# Side-chain recognition between an antibody Fv and a DUF503 protein

The target is a bacterial DUF503 domain-containing protein: MVVGIMTVEIFLGDAFSLKEKRQVVKSVIERLKNRFNVSVAEVGKQNDLQWAVIGMACVSNSTEHVESQMDHILNFMNGDGRFSVEEIEREVQHF

The starting binder is an antibody Fv: VH: QVQLVQSGAEVKKPGASVKVSCKAFGYTLTRLVVHWVRQAPGQGLEWVGWINPRNGVTNYAQKFQGRVTMTRDTSISTAYMELSRLRSDDTAVYYCARNERKELNLKIWGQGTMVTVSS VL: DIQMTQSPSSVSASVGDRVTIACRASESILNYLNWYQQRPGKAPQLLIYAASNLESGVPSRFSGSGSGTDFTLTINSLQPEDFATYYCQQLFDYRRTFGGGTKLEIK

Structure prediction before any mutation:
Amino acid sequence: MVVGIMTVEIFLGDAFSLKEKRQVVKSVIERLKNRFNVSVAEVGKQNDLQWAVIGMACVSNSTEHVESQMDHILNFMNGDGRFSVEEIEREVQHF
Amino acid sequence: QVQLVQSGAEVKKPGASVKVSCKAFGYTLTRLVVHWVRQAPGQGLEWVGWINPRNGVTNYAQKFQGRVTMTRDTSISTAYMELSRLRSDDTAVYYCARNERKELNLKIWGQGTMVTVSS
Amino acid sequence: DIQMTQSPSSVSASVGDRVTIACRASESILNYLNWYQQRPGKAPQLLIYAASNLESGVPSRFSGSGSGTDFTLTINSLQPEDFATYYCQQLFDYRRTFGGGTKLEIK
């Protein structure tokens, strides 16, 4: 069993209200869950106006499959246009 | 005032390349993704790809993969689309566009750049 | 890629008519669907976002509906200035796919 774990830090850039930031974060999580077979949540900086941390996990029997899925997720996020992907931490674990 | 201003019309021969510029005014280019969309005469809108100007990451429609290159120069707030090995069916108006800061919608469009490919 | 199928490709109608334009996605896009109006020689302009919300300054005779895969744009009481081409676009995926367009001719 292969598990991909990824944390993505995003920068929203504008002086948003916390309500507006949460709408953007909710939207990107909704789209990720509906586009990919992935567990996803906001995992950090929940009260920061300009930053959010999105955590994700996916499972497969193939390292290549997990790596490809994480790459596709990153492309999806980079094409959103409401935020910048700033830091990525990712890991593949074998069990 | 936020706007996108594109380079002027181009006439090219088949096999050449064209590079269209898109200069951003009234906002910081690196904050938002820039999309490129083209429209052949009498035809519909066709998405070409996007560039994230902050980190230079790109994604292209399959049809253009291997022929299009999107770049940026953040020092002059300008995004670029280069299309190589031109053919007559690449004749189109090429638009750059971006969303508003909190929305996905493509609301801000450049004026378009006509690229004509003819022998 | 998510394919967007738009129908009809063209329509002729009289001033005062009601016109309905359909857009179908090849997979669910939830409500991430926009409608644009494009006049000849101009860049597209946003009419409706998130399937049903009118953009600021758009007349109330325009309306959008649908979710999932099936969407419609309706123009009630067609006016002469509504002569244009209309496009749907999905924004669910990072690849912002457009429909083929519907040319509206007023007679």
């Amino acid at each position: 069993m292969v598990v991909g774990i990824m944390t993505v830090e995003i920068f929203l850039g504008d002086a948003f209200s916390l309500k507006e930031k949460r709408q953007v974060v909710k939207s990107v999580i909704e789209r990720l869950k509906n586009r990919f077979n992935v567990s996803v949540a906001e995992v950090g900086k929940q009260n920061d106006l300009q930053w959010a941390v999105i955590g994700m996990a996916c499972v497969s029997n193939s390292t290549e499959h997990v790596e490809s899925q994480m790459d596709h997720i990153l492309n999806f996020m980079n094409g959103d246009g409401r935020f910048s992907v700033e830091e990525i931490e990712r890991e593949v674990q074998h069990f | 005032q936020v706007q996108l201003v594109q380079s002027g019309a181009e006439v090219k021969k088949p096999g050449a390349s064209v590079k269209v510029s898109c200069k951003a005014f009234g906002y910081t280019l690196t904050r938002l993704v820039v999309h490129w969309v083209r429209q052949a005469p009498g035809q519909g809108l066709e998405w070409v790809g996007w560039i994230n100007p902050r980190n230079g990451v790109t994604n292209y429609a399959q049809k253009f993969q291997g022929r299009v290159t999107m770049t940026r120069d953040t020092s002059i707030s300008t995004a670029y689309m280069e299309l190589s090995r031109l053919r007559s069916d690449d004749t189109a108006v090429y638009y750059c566009a971006r969303n508003e800061r909190k929305e996905l919608n493509l609301k801000i469009w450049g004026q378009g750049t006509m690229v004509t490919v003819s022998s | 890629d998510i394919q967007m199928t738009q129908s009809p490709s063209s329509v002729s109608a009289s001033v005062g008519d009601r016109v309905t334009i359909a857009c179908r996605a090849s997979e669910s896009i939830l409500n991430y669907l926009n409608w644009y109006q494009q006049r000849p020689g101009k860049a597209p302009q946003l009419l409706i976002y998130a399937a049903s919300n009118l953009e600021s300054g758009v007349p109330s005779r325009f309306s959008g509906s649908g979710s999932g895969t099936d969407f419609t744009l309706t123009i009630n009481s067609l006016q002469p200035e509504d002569f244009a081409t209309y496009y749907c676009q999905q924004l669910f995926d990072y690849r912002r796919t457009f429909g083929g367009g519907t040319k509206l001719e007023i007679k």

Binder residues carry H: or L: for the heavy or light chain, target residues have no prefix, and numbering is sequential along each chain. All structures and outcomes here are computed, and none is measured.

The light chain faces a target helix bearing S27, E30, R31, N34 and R35. The heavy chain covers the helix and loop running from N75 to R82, and also reaches D14, F16, E20 and E86.

## 1. L:F92D

Benchmarked against the starting design, the L:F92D candidate ranks far lower for predicted binding. In CDR-L3, L:F92 lies against R31, N34 and R35, and its backbone hydrogen-bonds to R31. Aspartate might seem suited to these arginines, but it yields no reliable model of the complex, suggesting that aromatic surface matters more here than charge.

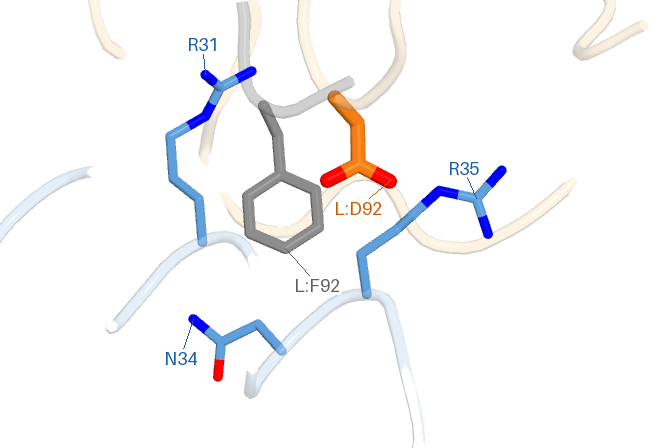
L:F92D is shown with the old side chain gray, the new one orange, and target R31, N34 and R35 blue. Dashes in these pictures mark polar contacts in a single prediction; the description keeps to bonds found in a majority of the models.

## 2. H:V33Q

After H:V33Q, the binder is expected to show about the same affinity as the current lead, still the starting design. Valine in CDR-H1 covers G79 and G81, where the absence of side chains exposes the target backbone. Glutamine keeps only the G81 contact, which appears sufficient in this setting.

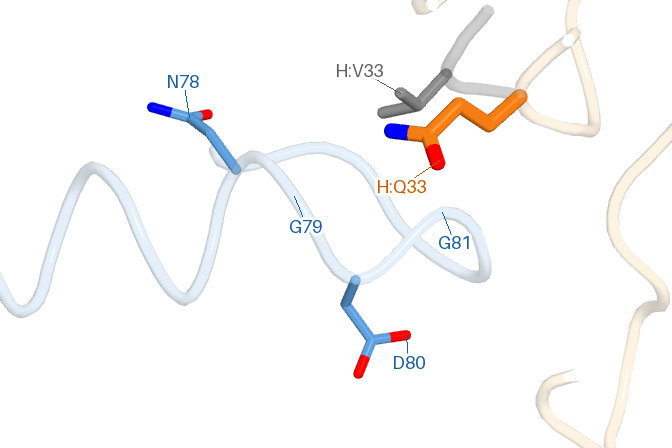
H:V33Q is shown beside target N78, G79, D80 and G81.

## 3. H:K102Y

Introduced into the current lead, H:K102Y produces little net change in predicted binding. The CDR-H3 lysine touches F16 and forms a salt bridge with E20, whereas tyrosine simply rests against E20. The ion pair therefore seems dispensable.

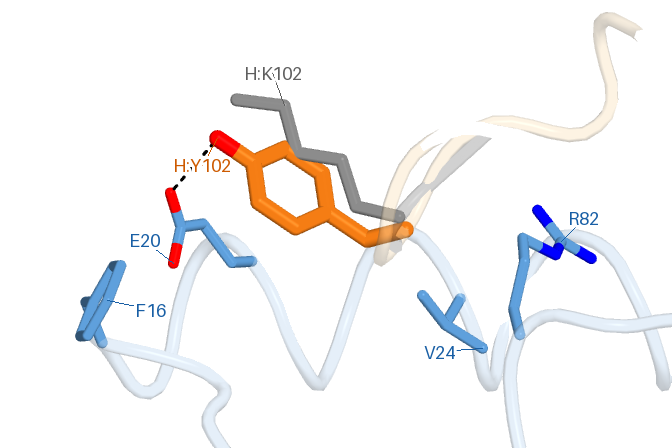
H:K102Y appears with target F16, E20, V24 and R82.

## 4. H:N99L

What H:N99L produces is much weaker predicted binding. The CDR-H3 asparagine fits against G81 and hydrogen-bonds to its backbone. With leucine, the binder cannot be placed with confidence. A plausible cause is that the hydrocarbon side chain leaves a polar backbone group without a partner.

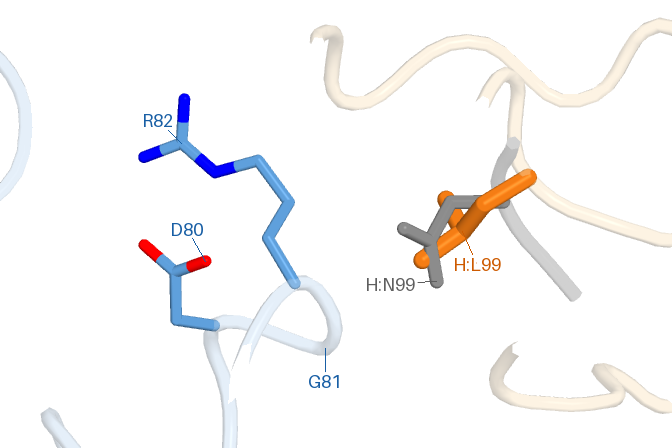
H:N99L is drawn with target D80, G81 and R82.

## 5. L:D93Q

Compared with the current lead, L:D93Q ranks far lower for computed binding. The CDR-L3 aspartate forms a salt bridge with R35. Glutamine is polar but neutral, and gives no dependable bound structure. Negative charge is probably valuable here, especially as L:R95 also lies near R35.

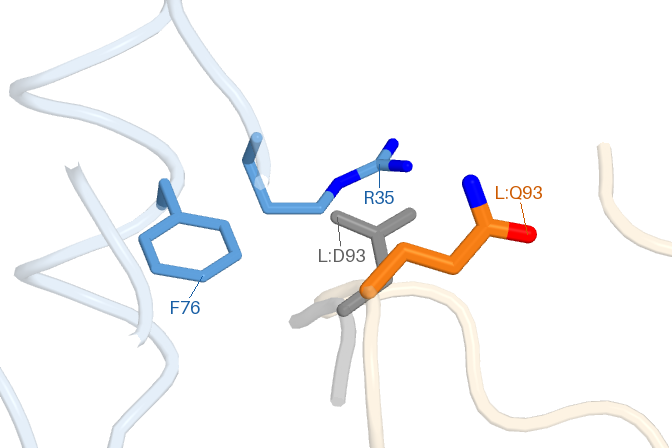
L:D93Q is shown near target R35 and F76.

## 6. H:K102L

After H:K102L, the binder shows a predicted gain in affinity, and this candidate becomes the current lead. Leucine gives up the E20 salt bridge and the F16 contact, settling against D14, A15, E20 and V24. Since tyrosine brings no gain, the benefit likely comes from fitting a compact aliphatic group beside A15 and V24. Elsewhere, L:L30 leaves E30, and L:Y32 trades hydrogen bonds with S27 and E30 for one with N34.

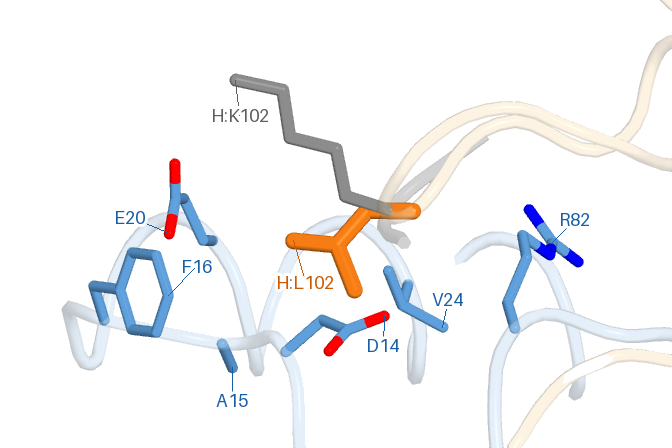
H:K102L appears among target D14, A15, F16, E20 and V24.

## 7. L:Y32D

Placed in the new lead, L:Y32D leaves modelled binding about the same. The CDR-L1 tyrosine leans on R31 and hydrogen-bonds to N34, while aspartate forms salt bridges with R31 and R35. These may only repay the lost interactions, which include the contact of L:F92 with N34.

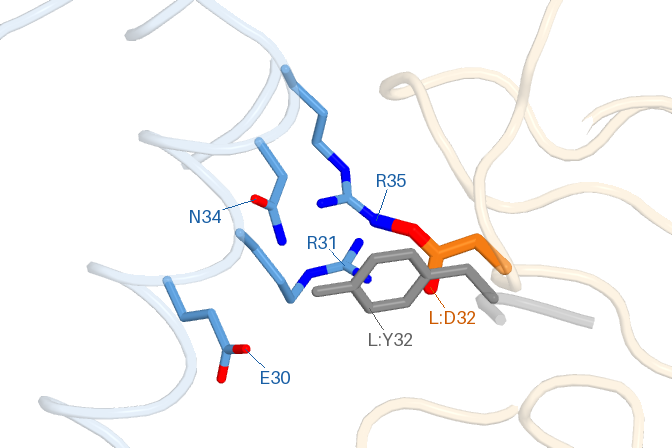
L:Y32D is drawn with target E30, R31, N34 and R35.

## 8. H:V33H

The predicted result of H:V33H is essentially unaltered binding. Histidine keeps the G81 contact, loses G79 and hydrogen-bonds to the N78 backbone. H:R31 and H:L32 gain contacts around D14, but H:N52, H:N55 and H:V57 lose theirs with N78, so the changes appear to cancel.

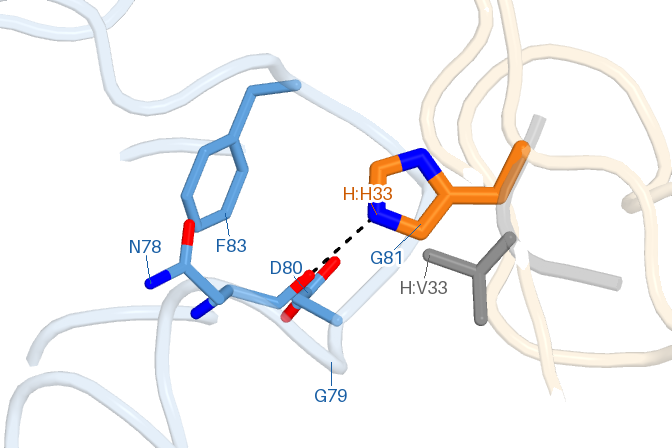
H:V33H is shown with target N78, G79, D80, G81 and F83.

## 9. H:V57T

Benchmarked against the current lead, H:V57T ranks about equally for predicted binding. Valine and threonine have similar branched shapes, and both touch N78 from CDR-H2. The added hydroxyl finds no hydrogen-bond partner on the target.

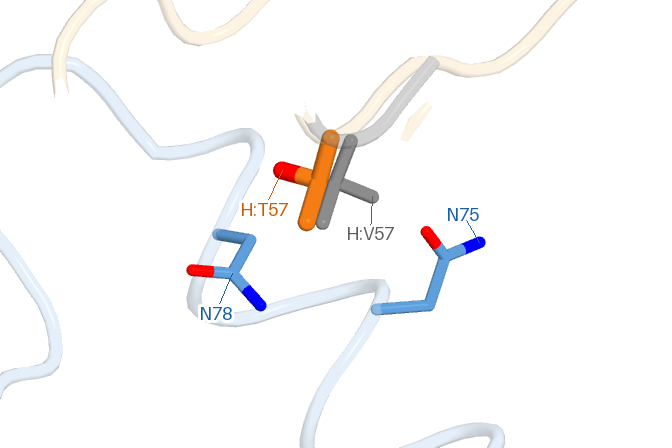
H:V57T appears beside target N75 and N78.

## 10. H:V33Q with H:L102 present

After H:V33Q, this time in the lead carrying H:K102L, the binder is expected to lose affinity. Glutamine retains both glycine contacts and hydrogen-bonds to the N78 backbone, while H:N52 and H:N55 switch from N78 to S84. Histidine disrupts the same N78 bonds without penalty, so the contacts do not clearly explain the loss. The contrast with candidate 2 suggests a dependence on sequence context.

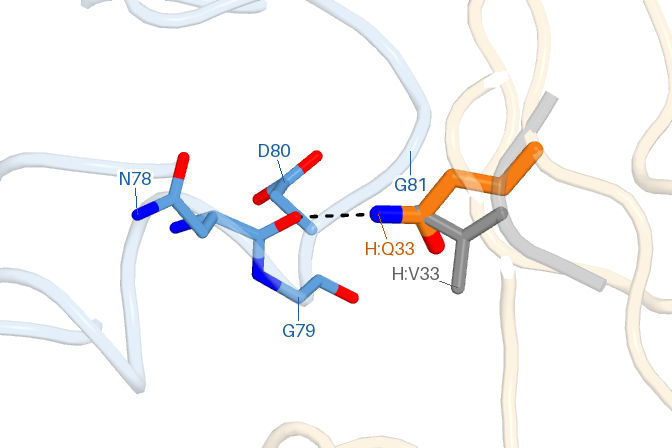
H:V33Q is drawn alongside target N78, G79, D80 and G81.

## 11. L:Y94W

Introduced into the current lead, L:Y94W produces a loss in predicted binding. The CDR-L3 tyrosine touches N75 and F76, but tryptophan keeps only F76, and L:Y32 shifts its hydrogen bond from N34 to E30. The larger ring may fit poorly against the helix bearing F76.

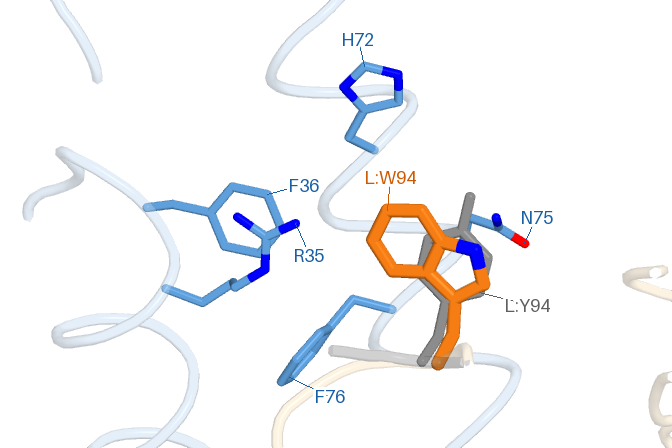
L:Y94W is shown with target R35, F36, H72, N75 and F76.

## 12. L:L91W

What L:L91W produces is far weaker computed binding. Either residue hydrogen-bonds to R31 through the CDR-L3 backbone, and tryptophan adds packing against it, while L:Y32 loses its bond to N34. These contacts do not account for so large a drop, although crowding by the indole is possible.

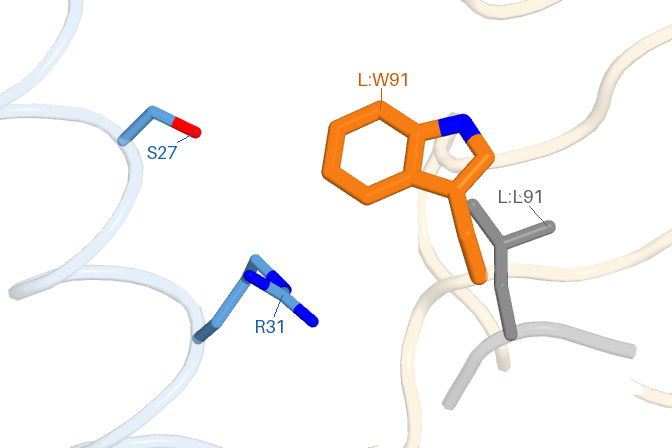
L:L91W appears near target S27 and R31.

## 13. L:Y94T

Set against the current lead, L:Y94T ranks higher for predicted binding and is carried forward with H:K102L. Threonine keeps the F76 contact and touches G79 in place of N75, which now hydrogen-bonds to the backbone of H:T58. L:L30 regains E30, and L:Y32 bonds to S27 instead of N34. Taken with the tryptophan result, this suggests that a smaller side chain lets both chains sit better on the target.

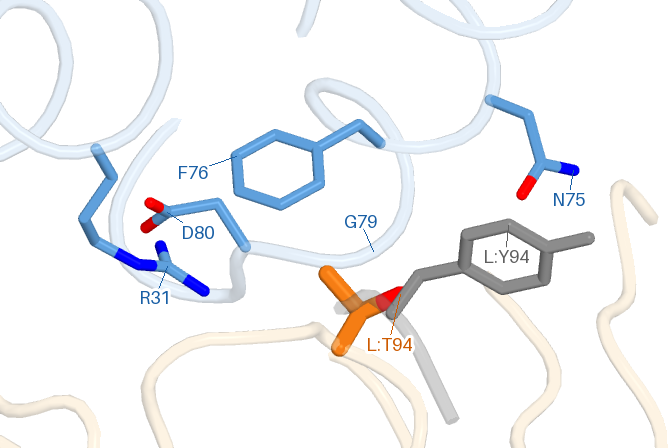
L:Y94T is drawn with target R31, N75, F76, G79 and D80.

## 14. H:E103G

After H:E103G, expected affinity is roughly level with the current lead. Glutamate and glycine alike only graze R82 from CDR-H3, so this side chain seems to contribute little. Light-chain contacts with S27 and E30 are lost without evident cost.

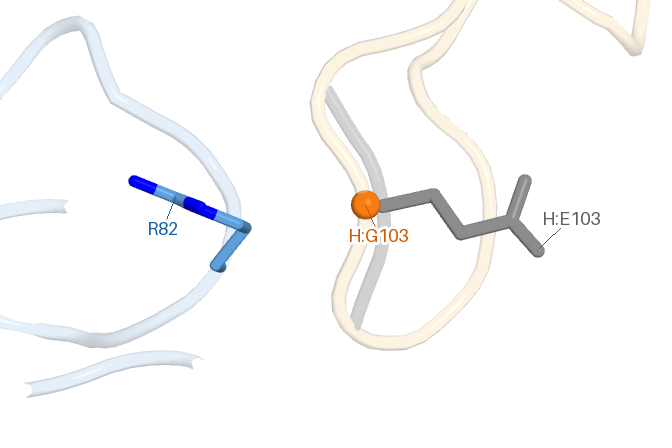
H:E103G is shown beside target R82.

## 15. H:L104K

In the current lead, H:L104K produces a large loss in predicted binding. The CDR-H3 leucine nestles among R31, D80 and R82, whereas the lysine candidate has no trustworthy binding geometry. Burying a positive charge between two arginines probably costs more than D80 could repay.

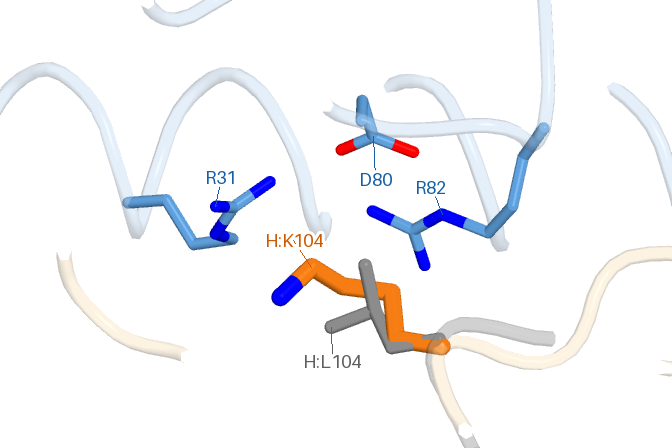
H:L104K appears with target R31, D80 and R82.

## 16. H:L104Y

What H:L104Y yields is weaker modelled binding. Tyrosine keeps leucine's partners and adds a hydrogen bond to R31, but L:L30 loses its E30 contact and L:Y32 its bonds to S27 and E30. Similar losses are tolerated in other candidates, so an awkward fit of the larger ring may be the better explanation.

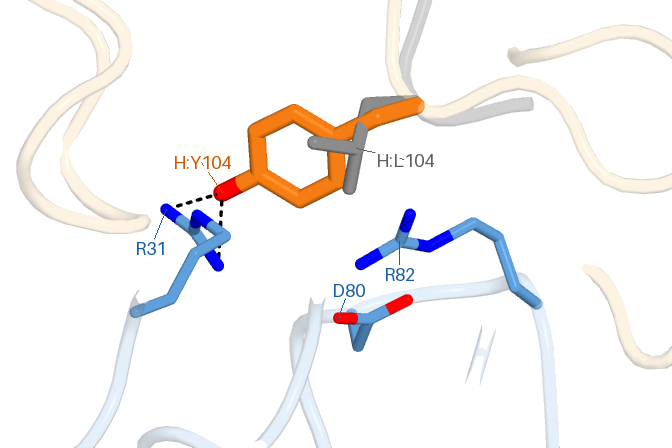
H:L104Y is drawn among target R31, D80 and R82.

## 17. H:L32Y

Benchmarked against the current lead, H:L32Y ranks higher for predicted binding and is retained. The CDR-H1 leucine scarcely reaches D14 and G81, while tyrosine hydrogen-bonds to D14. Its length and hydroxyl plausibly suit this acidic loop residue, though a new bond from H:R54 to the V85 backbone may also contribute.

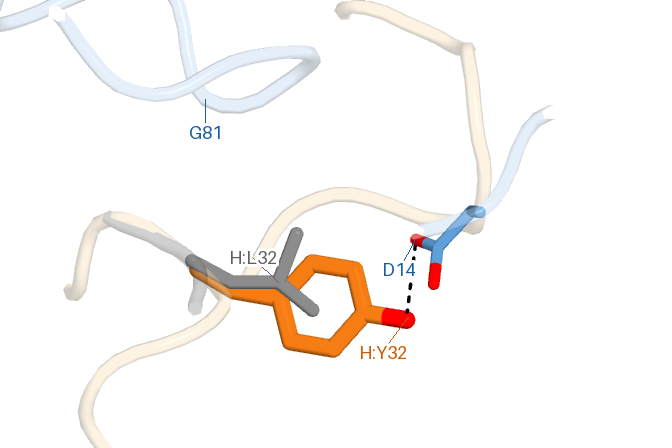
H:L32Y is shown near target D14 and G81.

## 18. H:R101D

After H:R101D, the binder is predicted to show near parity in affinity with the current lead, which stays unchanged. The CDR-H3 arginine contacts D14 and F16, hydrogen-bonds to the D14 backbone and pairs with E20. Aspartate touches only D14, bringing like charges together, and the bonds from H:R31 to G13 and H:Y32 to D14 disappear. The contacts leave this tolerance unexplained, and caution against crediting the previous gain to one hydrogen bond.

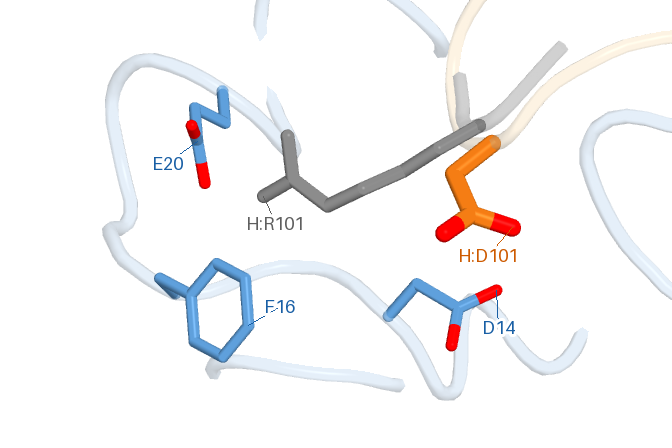
H:R101D appears with target D14, F16 and E20.

## The final design and the target's preferences

The best design is candidate 17, carrying H:K102L + L:Y94T + H:L32Y. It ranks far above the start for predicted binding, and its interface is modelled with confidence.

Its sequence is: VH: QVQLVQSGAEVKKPGASVKVSCKAFGYTLTRYVVHWVRQAPGQGLEWVGWINPRNGVTNYAQKFQGRVTMTRDTSISTAYMELSRLRSDDTAVYYCARNERLELNLKIWGQGTMVTVSS VL: DIQMTQSPSSVSASVGDRVTIACRASESILNYLNWYQQRPGKAPQLLIYAASNLESGVPSRFSGSGSGTDFTLTINSLQPEDFATYYCQQLFDTRRTFGGGTKLEIK

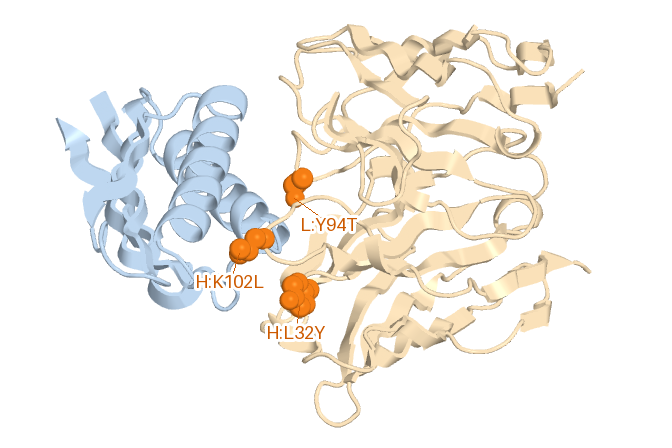
The final complex shows the target in pale blue, the binder in pale orange, and the side chains that differ from the start as orange spheres.

The predictions favor preserving the contacts around R31, R35 and the G81–R82 turn. These appear to carry the interface, through an aromatic ring at L:F92, a negative charge at L:D93, a small hydrogen-bonding amide at H:N99 and a neutral aliphatic group at H:L104. Around that core, they favor leucine at H:102 beside A15 and V24, a small threonine at L:94 against F76, and tyrosine at H:32 within reach of D14.

They disfavor bulky rings at L:91 and H:104, tryptophan at L:94, a positive charge between R31 and R82, and glutamine at H:33 once H:L102 is present. The replacements tried at H:57, H:101, H:103 and L:32 make little difference. On this surface, an extra salt bridge or hydrogen bond does not ensure better predicted binding, and the size and shape of a side chain seem to count at least as much.